The target was a DUF5064 family protein from Pseudomonas.

Target sequence: MFQPGHLHCASRGHGQRFDLHLRYSLRDEVENGRWVDFDLRGSIAGRPFHERFELPRELACNFASAAMRVASKHGLRLPAGTMLFLRDDYEAMFCDLRRRLKIRPGEPLDLQRLADLTPAQPRCAVAESIIRH

Starting antibody Fv, numbered sequentially along each chain: VH: QVQLVQSGAEVKKPGSSVKVSCKASGGSSSFTDYYYSWVRQAPGQGLEWMGGIDPGDGDTNYAQKFQGRVTITADESTSTAYMELSSLRSEDTAVYYCARNDDWGGLDVWGQGTTVTVSS VL: DIQMTQSPSSVSTSVGDRVTITCRASQDIDSFLAWYQQKPGKAPKLLIYDADKLESGVPSRFSGSGSGTDFTLTISTLQPEDFATYYCQQSSEEPRTFGGGTKVDIK

Predicted structure:
Amino acid sequence: MFQPGHLHCASRGHGQRFDLHLRYSLRDEVENGRWVDFDLRGSIAGRPFHERFELPRELACNFASAAMRVASKHGLRLPAGTMLFLRDDYEAMFCDLRRRLKIRPGEPLDLQRLADLTPAQPRCAVAESIIRH
Amino acid sequence: QVQLVQSGAEVKKPGSSVKVSCKASGGSSSFTDYYYSWVRQAPGQGLEWMGGIDPGDGDTNYAQKFQGRVTITADESTSTAYMELSSLRSEDTAVYYCARNDDWGGLDVWGQGTTVTVSS
Amino acid sequence: DIQMTQSPSSVSTSVGDRVTITCRASQDIDSFLAWYQQKPGKAPKLLIYDADKLESGVPSRFSGSGSGTDFTLTISTLQPEDFATYYCQQSSEEPRTFGGGTKVDIK
């Protein structure tokens, strides 16, 4: 379930049990531009974890693949081709990030690359993510 | 409500092995959805985590103290976890508990305990 | 391994008193700490999970606080049934170690 600044994702009794909370906020660095700080806190099969990562403005819409990479590090396994987030929740967060980051038409982002990064109907393109801890 | 029912008390000689069972019954959740821990308590002493298992993939973890002597397994078809401790010594005399981990790591359901007595 | 240091090891106290038990982790465990109550001859009972979340059916006089390395269990108004031994446990990483315990006795 999406709320502005917070995406909650939990299993519904099929396969591996998990409960994940992804929170985010924007941060401006004087010399390094705008970043999004992410906080992923959750449990996978009774194993709690808490990871923080950040993405630059240009790559922040890659949050789903970044979150999946972190969750996989902590033991999450999904069937091949399965998205971590429900489509509606993903789209809601994607649009909220795009709005907060003021991503404008004609910016030097590869919109085709963004479309290739999601199996659903993406609204923004984002280049490969850069994760700093 | 889910219950964890353990096998009965055991009296063992030094050098032998013991295998304690822990059957999950009741509740609506699948046995493979949870992590299970084994915890022991010697007479008059505190709680000691021994190891645990994720029955979903068979992944096990053991405390260093027990590495090489303990084997934890699970049988999905019977919803039963097992703990086997080998090369028993008198200091292994304890009550052995199995317990189910909640999502946030708390042990929310405990077995009744199995007393293992190691005597010559 | 994460060492969990519990203090005090015992406390003598009276019904109605406020009891505070502390638990210190040797490294940051976020909020991944649980508190248990154990009475003689019984299995432990979960009181608090995730540092400050009250388990269902546990009286509201029990509370947990803390994060990182320093954690506290508080019993606001001790009742006769609260005389027991209390343990903390971390689940940030395996092995999921326990504290040494705190025995709460009648004065």

The structures and binding effects described here may be plausible, but all were computed and none was measured.

The first step paired heavy-chain Gly105Tyr with light-chain Ser91Leu and was computed to be unfavorable. Both substitutions added bulk to the third CDR loops, but neither this variant nor the starting antibody could be placed reliably on the target, so no contact explained the result. The starting design remained the baseline.

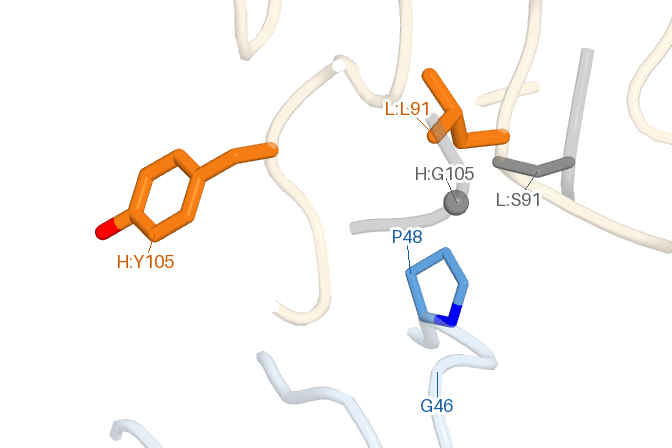
Light-chain Ser91Leu and heavy-chain Gly105Tyr are shown with target Gly46 and Pro48, with old side chains gray, new ones orange and target residues blue. Each close-up shows one of several predicted models, with close polar atoms joined by dashes; the text counts only contacts that most of the models share.

Heavy-chain Asp103Leu with light-chain Asp30His gave a predicted gain and became the baseline. A defined interface now emerged. In CDR-H3, Leu103 lay against target Arg17, Phe18 and Ser43, with a backbone hydrogen bond to the serine, while His30 in CDR-L1 rested on target His50 and hydrogen-bonded to it. Leucine probably suited the surface around Phe18 better than a carboxylate, which is costly to bury, though neither substitution was tested alone.

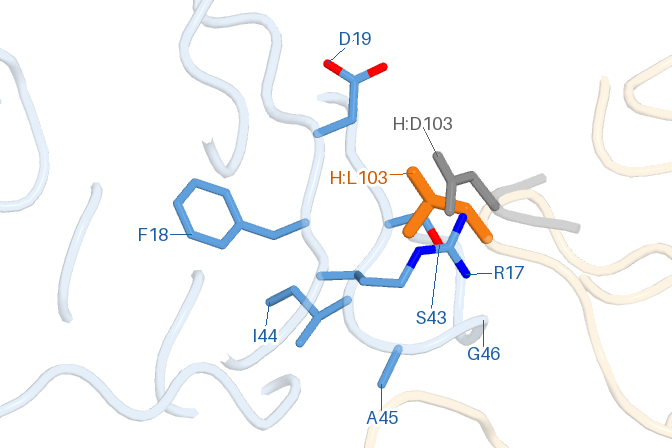
Heavy-chain Asp103Leu is shown among target residues including Arg17, Phe18 and Ser43.

With heavy-chain Tyr35Leu/Asn61Tyr/Leu103Ile and light-chain Asp50Glu, predicted affinity fell sharply. In the baseline, heavy-chain Tyr35 had leaned on target Arg47 and shared a backbone hydrogen bond with target Ala45, heavy-chain Asn61 had grazed the same arginine, and light-chain Asp50 had formed a salt bridge with target Arg41. The variant had no dependable placement and was dropped. Branching closer to the backbone at 103 or lengthening the acid may have spoiled the fit.

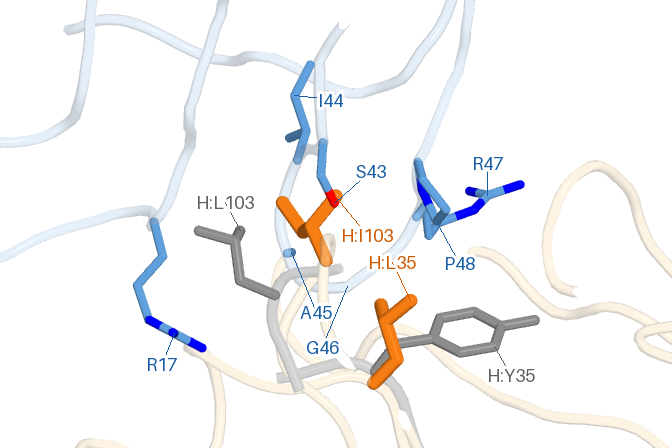
Heavy-chain Tyr35Leu/Leu103Ile is overlaid on the baseline complex beside target Arg17, Ser43, Ala45 and Arg47.

Next came heavy-chain Tyr35Phe/Asn101Gly/Gly105Arg with light-chain Phe32Ala, a large predicted loss that left the baseline unchanged. Light-chain Phe32 had covered target Arg41, Pro48, Phe49 and His50, a surface that a methyl group could hardly span. Heavy-chain Asn101 and Gly105 had just reached target Gly46, so an arginine there may also have crowded the loop. Without a credible complex for the variant, both explanations remained inferences.

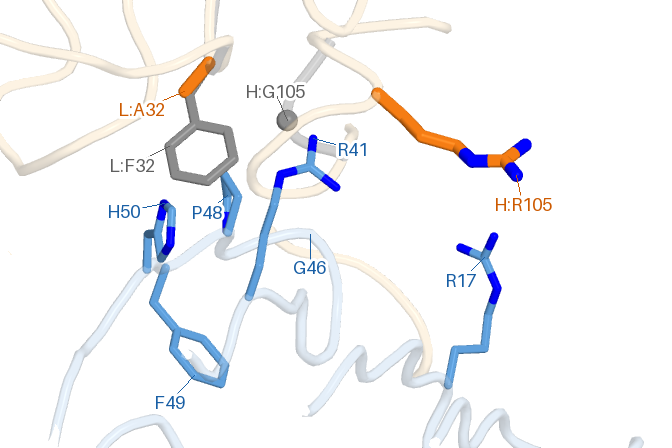
Light-chain Phe32Ala and heavy-chain Gly105Arg are superimposed on the baseline complex with target Arg41, Gly46, Pro48, Phe49 and His50.

The modelled interaction got stronger with heavy-chain Tyr34Asn/Asp102Asn, and both were kept. Tyr34 had lain against target Arg17, and Asp102 had formed a salt bridge with it. Afterwards Asn34 had no steady partner, Asn102 only brushed target Gly46, and heavy-chain Asp33 also lost touch with the arginine. Since contacts were mostly lost, they did not account for the improvement.

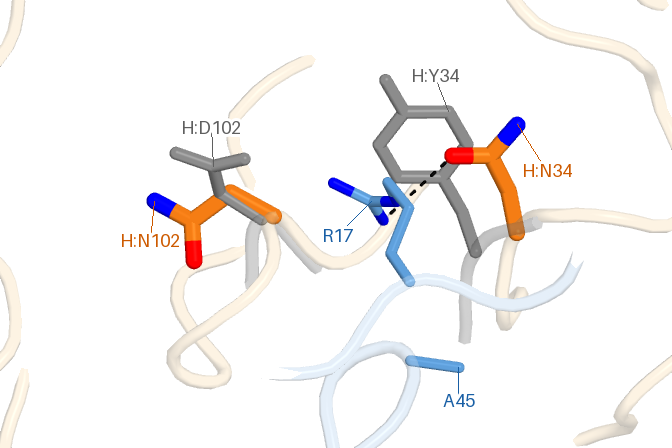
Heavy-chain Tyr34Asn/Asp102Asn appears beside target Arg17 and Ala45.

Heavy-chain Asn34Asp with light-chain His30Asp raised predicted affinity and was carried forward. The new heavy-chain aspartate formed a salt bridge with target Arg17. The light-chain aspartate, a return to the starting residue, preserved the contact and hydrogen bond with target His50 and added a salt bridge to target Arg41, although heavy-chain Trp104 lost its contact with that arginine. Better charge complementarity was a reasonable explanation, with the share of each acid unknown.

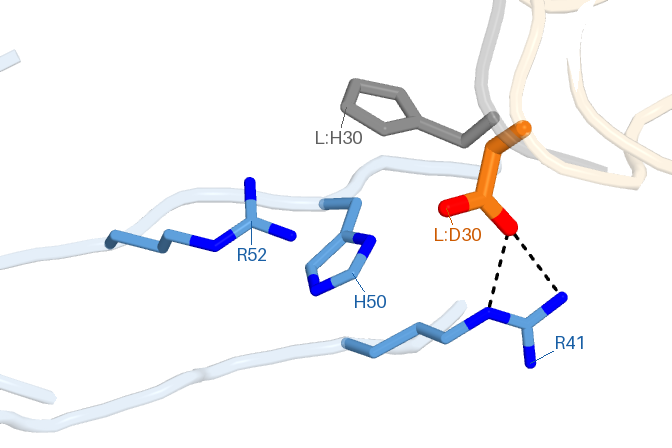
Light-chain His30Asp is shown with target Arg41, His50 and Arg52.

Light-chain Ser31Gly/Phe32Thr made the antibody much less likely to bind, by the model, and was discarded. Glycine gave up the serine's hydrogen bond to target Arg41. Threonine made its own hydrogen bond to that arginine and still met target Pro48, but no longer reached Phe49 or His50. Heavy-chain Trp104 regained contact with target Arg41, yet these additions apparently could not replace a broad aromatic face and the neighboring hydroxyl.

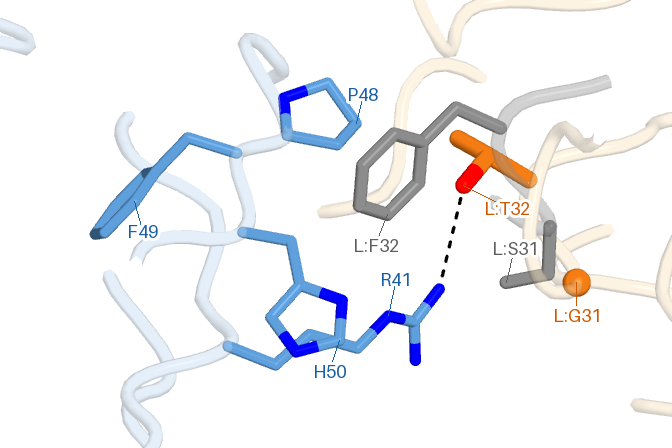
Light-chain Ser31Gly/Phe32Thr is drawn with target Arg41, Pro48, Phe49 and His50.

The following step, heavy-chain Asp34Asn/Tyr35Ile/Asn101Ala with light-chain Ser91Met, was computed to be favorable and set a new baseline. Ile35 nestled against target Gly46 as well as Arg47, where the tyrosine had by then touched only Arg47. Met91 met target Pro48, as the serine had, and Ala101 retained a glancing contact with target Gly46 while losing one with Arg17. Asn34 surrendered the salt bridge to target Arg17. A better nonpolar fit around target residues 46 to 48 may have outweighed that loss, but no single substitution could be credited.

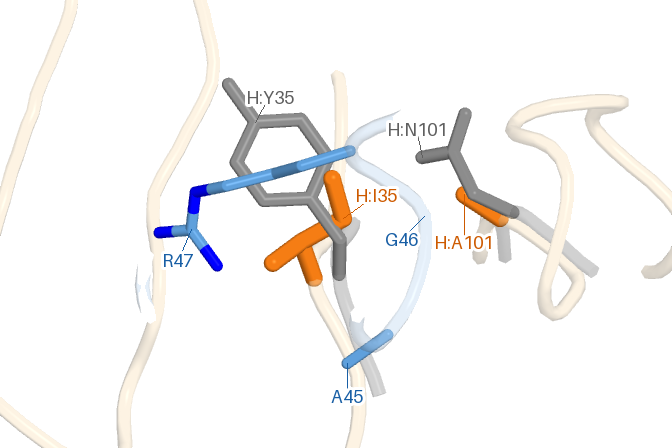
Heavy-chain Tyr35Ile/Asn101Ala is shown beside target Ala45, Gly46 and Arg47.

Light-chain Ser31Phe/Arg96Asn produced a large predicted loss and was not kept. Ser31 had hydrogen-bonded to target Arg41, and Arg96 in CDR-L3 to the backbone of target Gly46. The variant's position was uncertain, but phenylalanine lacks a hydroxyl and asparagine has far less reach than arginine, so both bonds were plausibly lost.

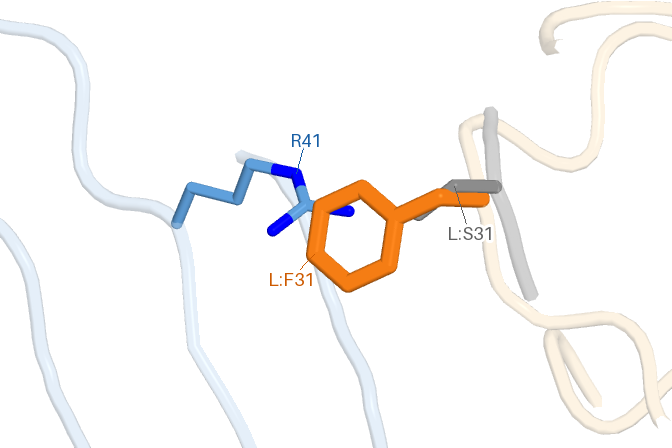
Light-chain Ser31Phe is overlaid on the baseline complex next to target Arg41.

When heavy-chain Asp54Thr was combined with light-chain Arg96Lys, the modelled interaction got much weaker, and the baseline stood. Asp54 in CDR-H2 had formed salt bridges with target Arg47 and Arg77, whereas threonine found no lasting partner. The antibody shifted, and Lys96 bonded to the target backbone at Ala80 instead of Gly46. Heavy-chain Asp57 lost its salt bridge to target Arg77, heavy-chain Leu103 its packing against target Ser43, and light-chain Phe32 its packing against target Arg41. One or both replaced residues therefore seemed to hold the interface in register.

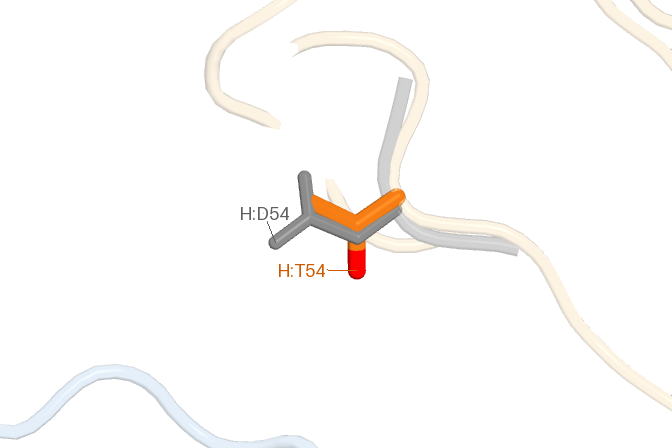
Heavy-chain Asp54Thr is shown with the earlier antibody laid onto the new arrangement, with no target residue near enough to draw.

Heavy-chain Asp33Ser/Asn102Asp left predicted affinity about the same and was not adopted. Asp33 had rested against target Gly15 and Gln16, while serine only skimmed target Gly15 and Ala45. Asn102, which by now shared a backbone hydrogen bond with target Gly46, gave way to an aspartate that paired with target Arg17 instead. The changes may have offset each other, or each may have mattered little.

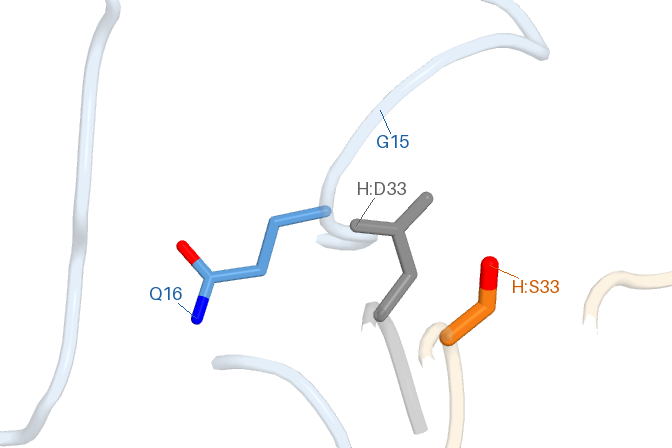
Heavy-chain Asp33Ser appears with target Gly15 and Gln16.

Heavy-chain Leu103Phe with light-chain Phe32Tyr was computed to be strongly unfavorable and was set aside. The leucine had fitted against target Arg17, Phe18 and Ser43, with backbone hydrogen bonds to Ser43 and now Gly46 too. No convincing complex emerged for the variant. A rigid ring may have been too bulky there, or the added hydroxyl at light-chain 32 may have suited the patch around target Pro48 poorly.

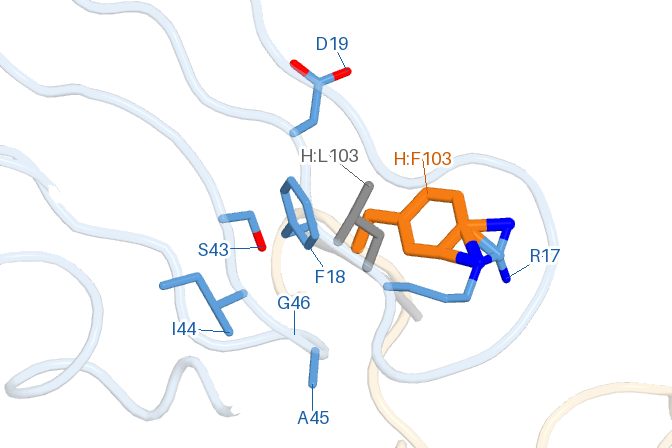
Heavy-chain Leu103Phe is drawn with target Arg17, Phe18, Ser43 and Gly46.

For heavy-chain Asp33Glu/Ile35Pro/Leu103Met with light-chain Phe32Leu, predicted affinity dropped steeply, so the baseline was retained. This step altered the CDR-H1 residues touching target Gly15, Gln16, Gly46 and Arg47, along with the hydrophobic residues facing target Phe18 and Phe49, and the binding mode became unresolved. Proline could have distorted CDR-H1, while methionine and leucine preserved nonpolar character but not shape.

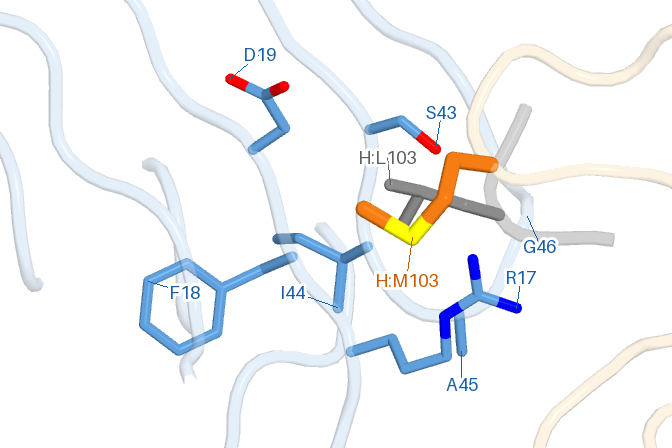
Heavy-chain Leu103Met is shown among target Arg17, Phe18, Ser43 and their neighbors.

Heavy-chain Ser28Gln/Leu103Tyr/Gly105His with light-chain Arg96Tyr was far less likely to bind, by the model, and went no further. Ser28 had been peripheral, just reaching target His14, but the other three residues had all bonded to or brushed target Gly46. Bringing rings into that close approach to the backbone may have crowded it, although the variant could not be positioned well enough to tell.

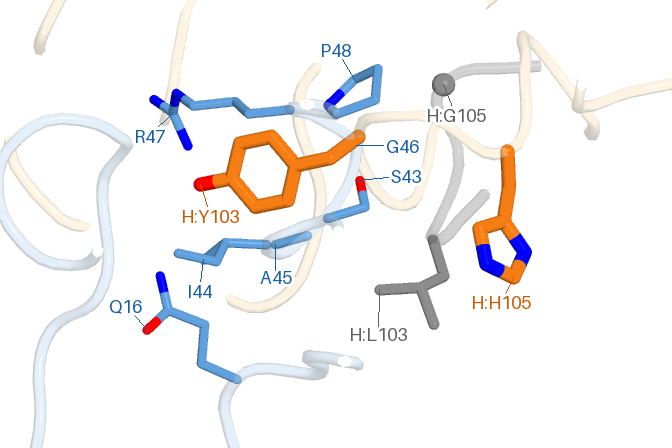
Heavy-chain Leu103Tyr/Gly105His is superimposed on the baseline complex with target Gln16 and Ser43 through Pro48.

Heavy-chain Ile35Asp/Leu103Trp greatly weakened the modelled interaction and was rejected. Aspartate removed the nonpolar side chain lying against target Gly46 and Arg47, and tryptophan demanded much more room than leucine beside target Phe18 and Ser43. No trustworthy arrangement resulted, so any attraction between the new acid and target Arg47 was presumably too little to compensate.

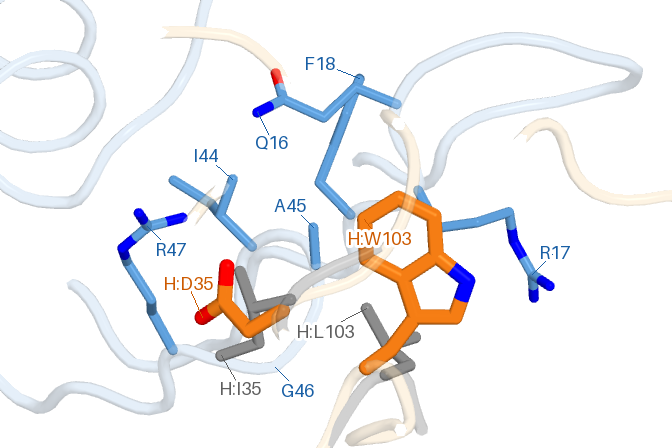
Heavy-chain Ile35Asp/Leu103Trp is laid onto the baseline complex near target Arg17, Phe18, Gly46 and Arg47.

Heavy-chain Asn102Gln with light-chain Phe32His brought a large predicted loss, and the baseline held. The variant's contacts could not be assigned with confidence. Asn102 had bonded to target Gly46 through its backbone, which glutamine could in principle also do. That cast suspicion on the smaller, more polar histidine as a cover for target Arg41, Pro48, Phe49 and His50, without proving it responsible.

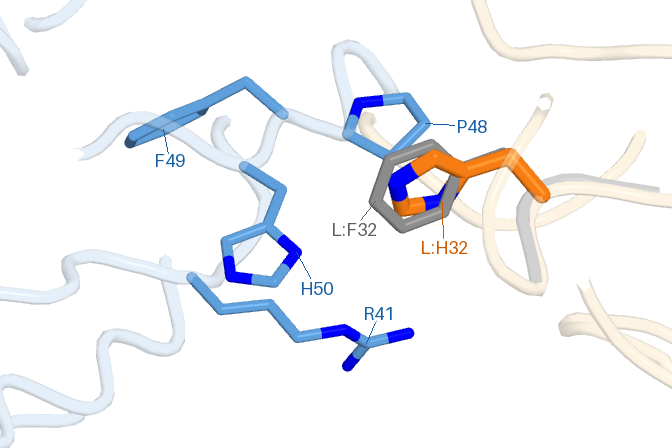
Light-chain Phe32His is overlaid on the baseline complex with target Arg41, Pro48, Phe49 and His50.

The best design overall was the one from the eighth step, with a confidently modelled interface and a large predicted gain over the start. Its net changes were heavy-chain Tyr34Asn/Tyr35Ile/Asn101Ala/Asp102Asn/Asp103Leu and light-chain Ser91Met.

Final design: VH: QVQLVQSGAEVKKPGSSVKVSCKASGGSSSFTDNIYSWVRQAPGQGLEWMGGIDPGDGDTNYAQKFQGRVTITADESTSTAYMELSSLRSEDTAVYYCARANLWGGLDVWGQGTTVTVSS VL: DIQMTQSPSSVSTSVGDRVTITCRASQDIDSFLAWYQQKPGKAPKLLIYDADKLESGVPSRFSGSGSGTDFTLTISTLQPEDFATYYCQQMSEEPRTFGGGTKVDIK

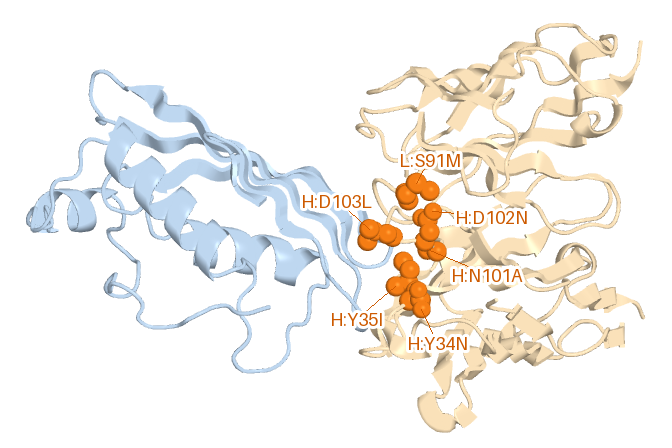
The whole final complex is shown with the target pale blue, the antibody pale orange and the side chains that differ from the start as orange spheres.

Taken together, the predictions favored a closely fitted nonpolar center. Heavy-chain Leu103 lay on target Arg17, Phe18 and Ser43, heavy-chain Trp104 (never varied) on target Asp19, Gly42, Ser43 and Pro48, and light-chain Phe32 across target Arg41 and Pro48 to His50. Aliphatic side chains at heavy-chain 35 and light-chain 91 lined target Gly46 to Pro48, while the backbone of that glycine bonded to light-chain Arg96 and the backbones of heavy-chain 102 and 103.

Around that center, they favored acids and hydrogen-bonding groups facing the target's arginines: heavy-chain Asp54 for target Arg47 and Arg77, heavy-chain Asp57 for the latter, and light-chain Asp30, Ser31 and Asp50 for target Arg41. A salt bridge to target Arg17 appeared optional. The changes to avoid were replacing heavy-chain Leu103 or light-chain Phe32, even with similar residues, adding bulk at heavy-chain Gly105, and giving up heavy-chain Asp54 or light-chain Ser31 or Arg96. Each was tried only alongside other substitutions, but every variant carrying one was computed to be unfavorable.